# Reshaping a nanobody against a DUF2958 domain-containing protein

A phenylalanine on one of the target's strands marks this site, where two loops of the starting nanobody meet. The target is a DUF2958 domain-containing protein, possibly just one domain of it. All structures and binding outcomes here are computed, not measured.

Target sequence: MELMTREMEGKLKSFPFYSQDGKGDDAIVVMKFFNPYGLGTWYVLEAEKQENGDYLFFGYVESPITPEFNEYGYFSLSELENLKIPIKINGITVSYGRIERDLYFERVRIGDIIGN

Starting nanobody: EVQLLESGGGEVQPGGSLRLSCAASGFEVRRRKMSWYRQAPGKQREWVSTIFAFGRIQYAESVKGRFTISRDNAKNTLYLQMSSLRAEDTAVYYCATRSSPFLLLSPEAIDYWGQGTLVTVKP

Modelled complex:
């Protein structure tokens, strides 16, 4: 699955870094990435395209490693694209899962997500 | 290179006030999780307060209502405003940040620490 498309780039243009300063729980989540095989959810609030063509995001991360320490922070498109989730049978890696973008995601306030 | 430099410590009478500063270099304090810790002689280092990347703030129960954490993005500086100081607040105060604001996939990152500033509340 392609995590970034021209349509999604268009949606992010209205949400550069610091554009949601002061909004707190009223900040709008523009897009969502997730691990379809377990823990890990990345909610994007703000984004900027880097000179090398990568994207840097600011958002809320539900950590796949330390789920009790969900927090706001930065993560990159390339970090998500490079994540490989080992799928194991009898302790042997037989394939790798990938991070996906939620194609059915509708914009919501971040407070409606983390308040649940 | 990440560097944190605390200042503003000194001696105060009980009930007094001090403002501690933590000048940061090598990174921006804006949108960075940053904390204050303290260590009294013979005791373990104790968490005091944290300001989170999107502006949420937490305090240790022992300092709630008396201490205020803040940051000034233009000066790249973290502050701890201390009031109603007590003898038990005597400690070396440290500011800290984790090694990177990125890669939230990792367990707790190694924190960078300043060298500390001494606060002494007279008996």

Numbering runs sequentially along each chain, without an antibody scheme. That phenylalanine, target F58, touches binder R31 in CDR1 and A53 and F54 in CDR2. Target D21, E46 and E71 form salt bridges with the binder's basic side chains. Each round is compared with the reference, the best design so far, beginning with the starting nanobody.

## F102L and E108P

Which word describes the predicted binding consequence of F102L with E108P? Decline.

In CDR3, F102 rests against target L56 and Y74, whereas the smaller leucine only grazes target Y74 and E79. P108 sits closer against target F69 than the glutamate does, and the pose shifts. Lost aromatic packing may matter, but neither replacement is isolated, and neither is kept.

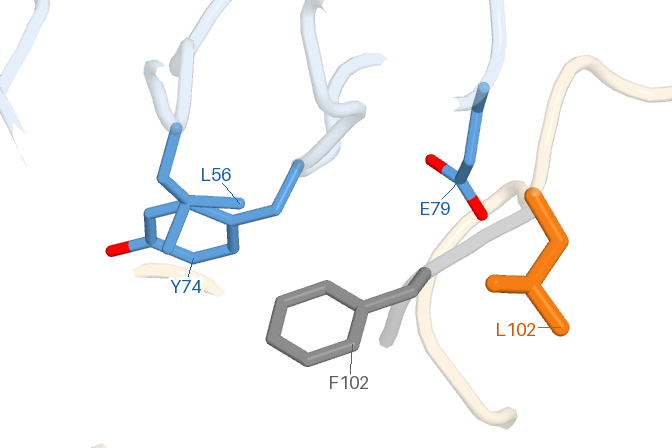
F102L near target L56, Y74 and E79, with the old side chain gray, the new one orange and target residues blue. Here and below, any dashes link polar atoms that lie close in one sampled model; the text follows the consensus of the predictions, so the two can differ.

## R30W and L103K

What do R30W and L103K mean for target engagement? Probably much weaker engagement, so the reference stays.

R30 in CDR1 lies against target Y18 and pairs with D21. Tryptophan, lacking the charge, merely brushes D21. In CDR3, L103's faint touch on target Y74 disappears with lysine. The binder shifts and its K33 loses target E71, so broken salt bridges are a plausible cause.

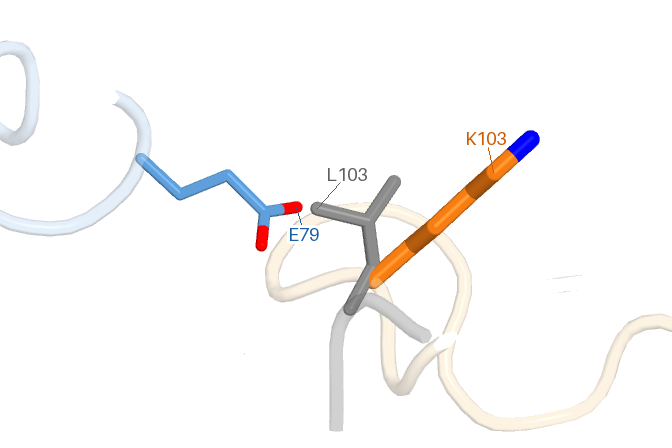
L103K beside target E79.

## K33R, A53P and S106D

Are K33R, A53P and S106D harmful or helpful? Very helpful, by prediction, and all three enter the reference.

R33 in CDR1 keeps lysine's salt bridge to target E71 and adds packing against it. P53 touches target F58 and Y72 as alanine does, but may stiffen CDR2. Position 106 in CDR3 skims target I65 either way.

In the shifted pose, binder E28 gains hydrogen bonds to target Y18 and Y74, and binder R31 also bonds to Y74. Binder R31 and R98 lose their salt bridges to target D21 and E71, respectively. No single replacement can claim the gain.

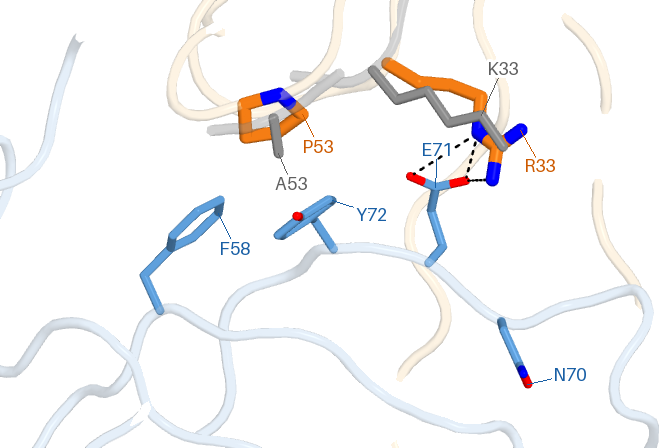
A53P and K33R with target F58, N70, E71 and Y72, the old binder overlaid on the new pose.

## R30Y, S99L and D106N

What are R30Y, S99L and D106N likely to do to binding? Diminish it sharply, the prediction says, so they are dropped.

Y30 keeps target Y18 but trades the D21 salt bridge for a hydrogen bond. In CDR3, L99 loses serine's light contact with target E71, while N106 settles against target I65. The pose moves, and the newly gained hydrogen bonds from binder E28 and R31 vanish, which may explain the cost.

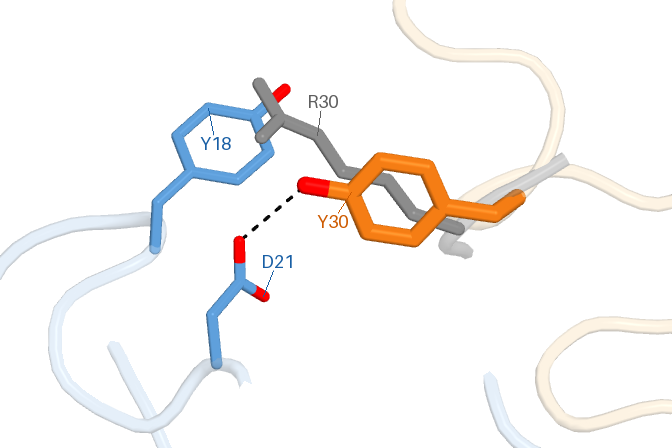
R30Y with target Y18 and D21.

## R56Q and S100K

Would you expect tighter or looser binding with R56Q and S100K? Far looser than the reference, as modelled.

In the reference, R56 of CDR2 pairs with target D25, leans on I114 and bonds to the G115 backbone. Glutamine instead hydrogen-bonds to target G24 and Y72, with no salt bridge. In CDR3, lysine loses S100's hydrogen bond to the target Y72 backbone. Either loss could matter, and the reference stands.

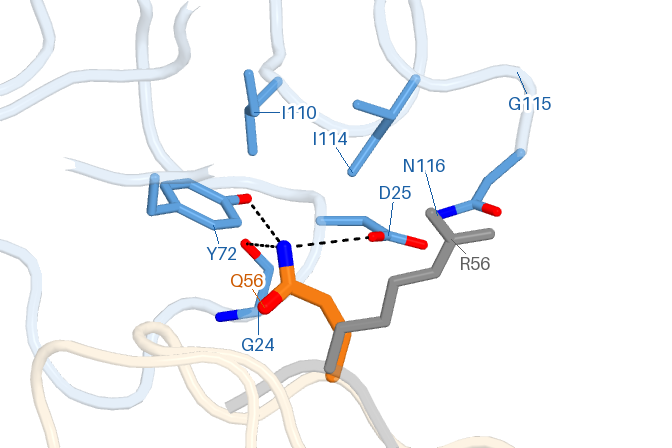
R56Q among target G24, D25, Y72, I114 and G115.

## F54Y and R56L

What is predicted for binding after F54Y and R56L? Decline.

F54 nestles among target Q20, A27, L45, E46, F58 and Y72, its backbone bonding to that of target G22, K23 and G24. Tyrosine keeps the packing and adds a hydrogen bond to E46, but retains only the backbone bond to G24. L56 touches target D25 without pairing with its charge. Weaker anchoring of CDR2 seems plausible, and both are discarded.

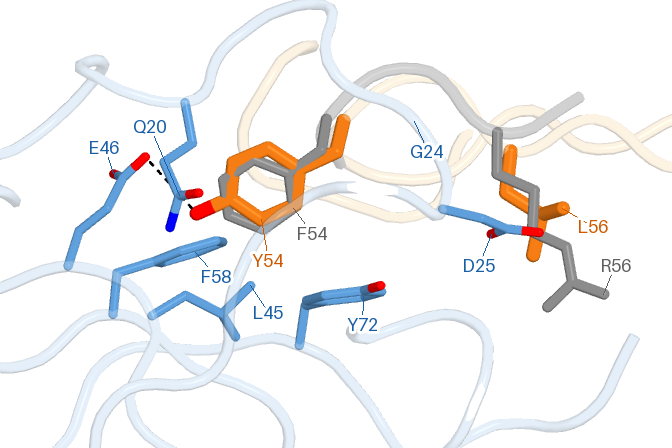
F54Y and R56L with target Q20, G24, D25, L45, E46, F58 and Y72.

## F52L and A109P

Can you predict how F52L and A109P affect engagement? Probably stronger engagement, and this becomes the reference.

L52 in CDR2 grazes target Y72, as phenylalanine does, and also I114. P109 in CDR3 keeps alanine's contact with target F69, while binder F102 slips off target Y74. These contacts do not explain the gain, though proline might steady the loop.

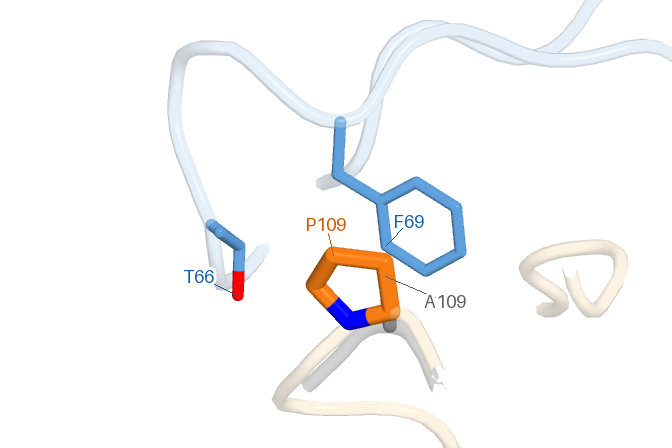
A109P beside target T66 and F69.

## E28F, R31A and S99I

Do E28F, R31A and S99I harm or help? They are predicted to harm binding greatly, and none is kept.

F28 in CDR1 cannot make glutamate's hydrogen bonds to target Y18 and Y74. A31 still touches target F58 and Y74 but gives up the E46 salt bridge and Y74 hydrogen bond. I99 loses a faint contact with target E71. Binder R30 takes over the pairing with target E46, apparently without making up for the lost polar network.

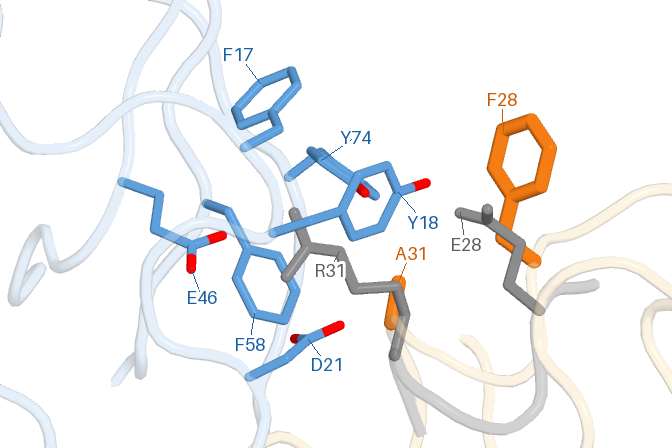
R31A and E28F with target Y18, D21, E46, F58 and Y74.

## R56N, S99Y and P101V

How are R56N, S99Y and P101V likely to change binding? They are expected to diminish it, leaving the reference in place.

The short, neutral N56 hydrogen-bonds to target D25 but no longer reaches I114 or G115. In CDR3, P101 lies against target V61 and E71, whereas neither V101 nor Y99 finds a lasting partner. The pose shifts and binder S100 loses its bond to target Y72, so the cost may be spread across both loops.

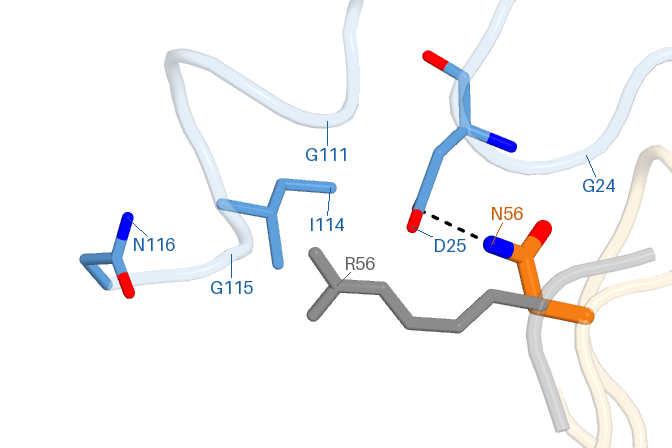
R56N with target G24, D25, I114 and G115.

## F102L and D111E

Would you say the F102L and D111E variant binds more tightly or more loosely? Neither; it is predicted to bind about as well, and is not adopted.

By now F102 only skims target E79, so leucine has little to lose. Binder position 111, also in CDR3, makes no stable contact with either side chain.

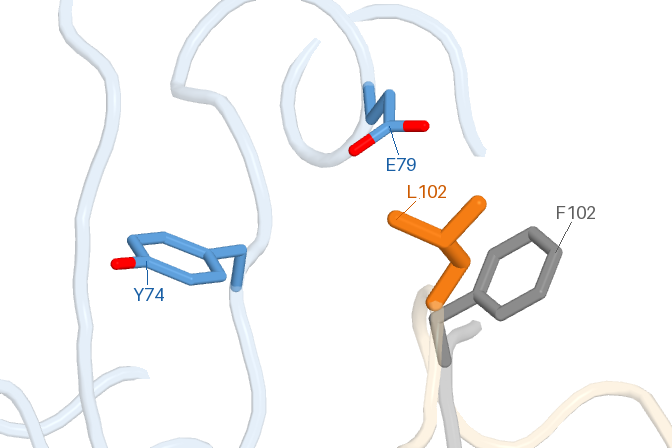
F102L near target Y74 and E79.

## G55A and F102Y

What verdict sums up the computed effect of G55A and F102Y on binding? Decline.

Y102 regains packing against target Y74, and A55 in CDR2 brushes target G22 as well as G24. Next door, however, binder F54 loses its backbone bonds to target G22 and K23. Glycine may allow a backbone shape that alanine resists, though the pair leaves this unproven. The reference holds.

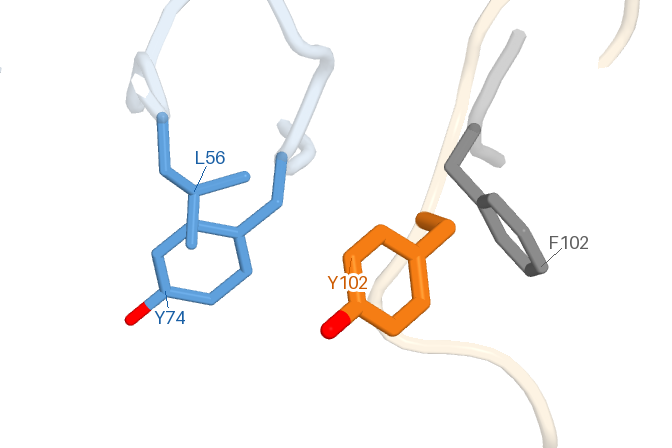
F102Y with target L56 and Y74, the old binder overlaid on the new pose.

## Q58E, L105P and E108P

What would you predict for engagement with Q58E, L105P and E108P? Probably little change, so the reference remains.

Binder position 58 in CDR2 has no steady partner before or after, and P105 in CDR3 gives up only a light touch on target I65. P108 gains packing with target F69, while hydrogen bonds to target G115 and T66 are lost elsewhere. Gains and losses may cancel.

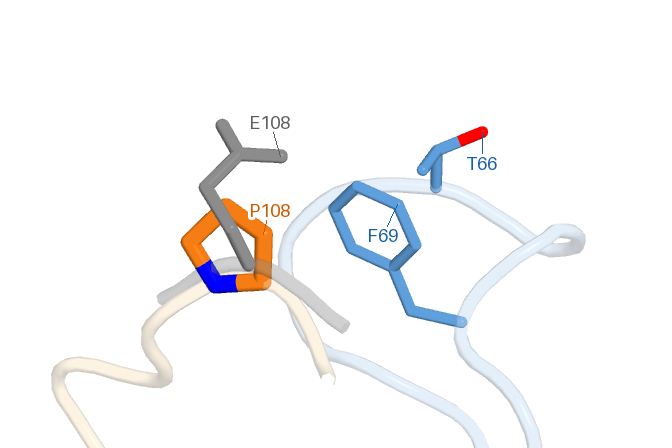
E108P beside target T66 and F69.

## R31H and R56Y

Is pairing R31H with R56Y harmful or helpful? Very harmful, according to the prediction, and both are dropped.

H31 preserves arginine's contacts with target Y18, F58 and Y74, including the hydrogen bond, but not the E46 salt bridge. Y56 rests on target D25 and N116, losing the D25 salt bridge and G115 bond. With so much packing intact, lost positive charge is a reasonable suspect.

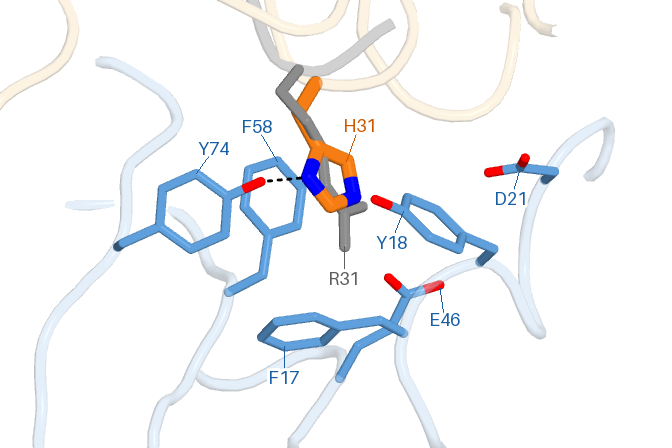
R31H among target Y18, D21, E46, F58 and Y74.

## E28M, R56N and S100M

What is the likely effect of E28M, R56N and S100M? Greatly diminished predicted binding, so the reference is unchanged.

M28 touches target Y18 without hydrogen-bonding to it or Y74. N56 again reduces the salt bridge with target D25 to a hydrogen bond. M100 exchanges serine's bond to target Y72 for packing against G73 and Y74. Nonpolar contact seems a poor substitute for these polar links.

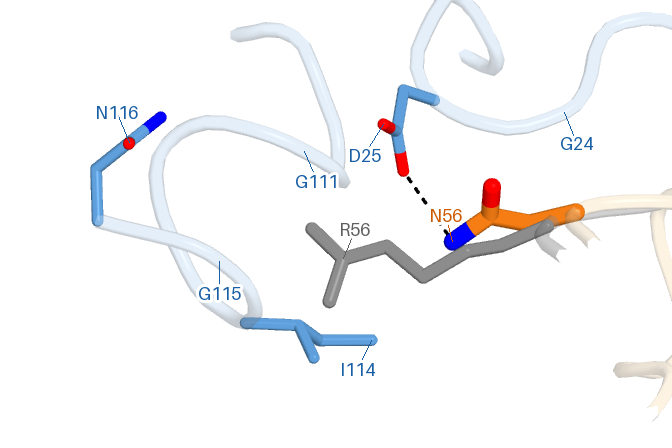
R56N near target G24, D25, I114 and G115.

## R31Y and P101W

Could you tell whether R31Y with P101W binds more tightly or more loosely? More loosely in the prediction, unfortunately, so neither is kept.

Y31 retains the aromatic neighbours but offers target E46 a hydrogen bond in place of a salt bridge. W101 extends proline's contacts to target S63 and P64 and adds backbone bonds to Y72 and Y74. Binder S100 loses its own bond to Y72. The added contacts apparently fail to repay these losses.

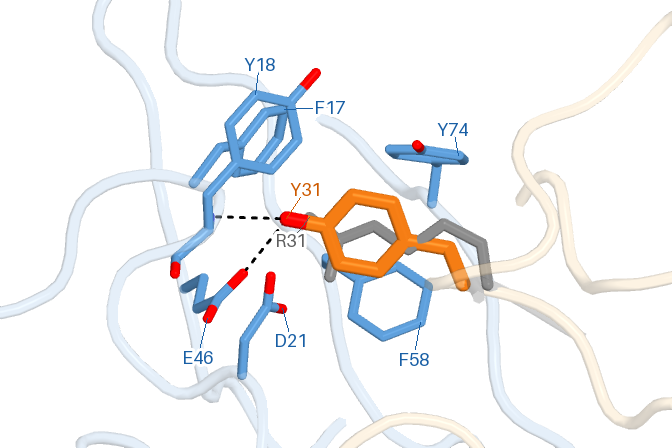
R31Y with target Y18, D21, E46, F58 and Y74.

## R31H, R56E and L104W

Which word fits the expected binding consequence of R31H, R56E and L104W? Decline, and a steep one, so all are discarded.

The variant cannot be placed reliably on the target, leaving its contacts unknown. It removes the arginines that pair with target E46 and D25, and E56 could repel D25. In CDR3, tryptophan might also crowd the spot where L104 meets target P64, I65 and L83.

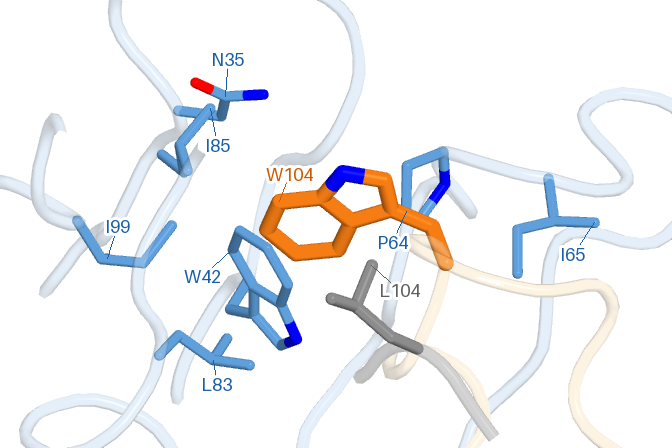
L104W with target W42, P64, I65 and L83.

## E28D, S100N and D106S

What consequence do you predict for E28D, S100N and D106S? Probably weaker engagement, and the reference stays.

The shorter D28 keeps its hydrogen bond to target Y18 but misses Y74, as does binder R31's hydrogen bond. N100 touches target G73 and loses the bond to Y72. S106 swaps glancing contacts with target S63 and F69 for one with I65. Side-chain length may matter even when chemistry is similar.

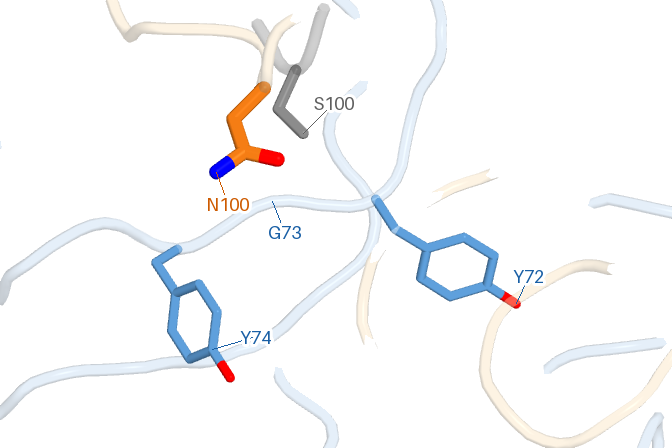
S100N beside target Y72, G73 and Y74.

## The resulting design

The best design carries K33R, F52L, A53P, S106D and A109P. It is predicted to bind far better than the start, with a confidently modelled interface.

Final sequence: EVQLLESGGGEVQPGGSLRLSCAASGFEVRRRRMSWYRQAPGKQREWVSTILPFGRIQYAESVKGRFTISRDNAKNTLYLQMSSLRAEDTAVYYCATRSSPFLLLDPEPIDYWGQGTLVTVKP

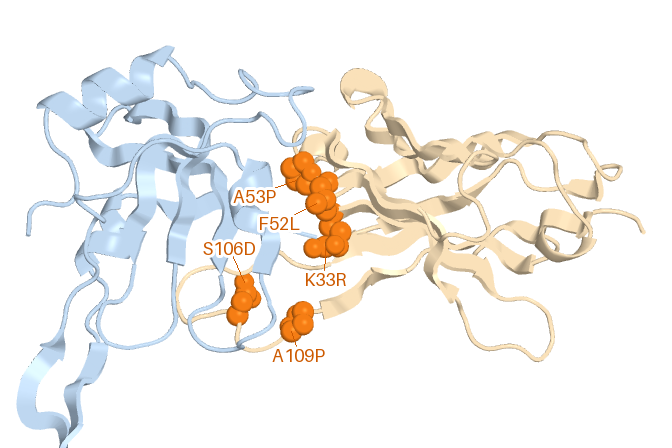
The final complex, with the target pale blue, the binder pale orange and side chains that differ from the start as orange spheres.

## What this target wants

The predictions favor arginines facing the target's acids: binder R30 at D21, R31 at E46, R56 at D25, and R33 and R98 at E71. They also favor hydrogen-bonding side chains of suitable length, with binder E28 reaching target Y18 and Y74, and binder S100 meeting the target Y72 backbone.

For packing, they favor binder P53 and F54 against target F58 and Y72, with glycine following at 55. In CDR3, P101 covers target V61, L103 and L104 meet the nonpolar patch around target L83, and P109 rests on target F69. Binder positions 58, 105 and 111 appear tolerant.

Because replacements come in groups, these preferences are inferences. The predictions argue against removing the charge at binder positions 30, 31 or 56, shortening E28 or making it nonpolar, and enlarging S99 or S100, even when the new side chain offers extra packing.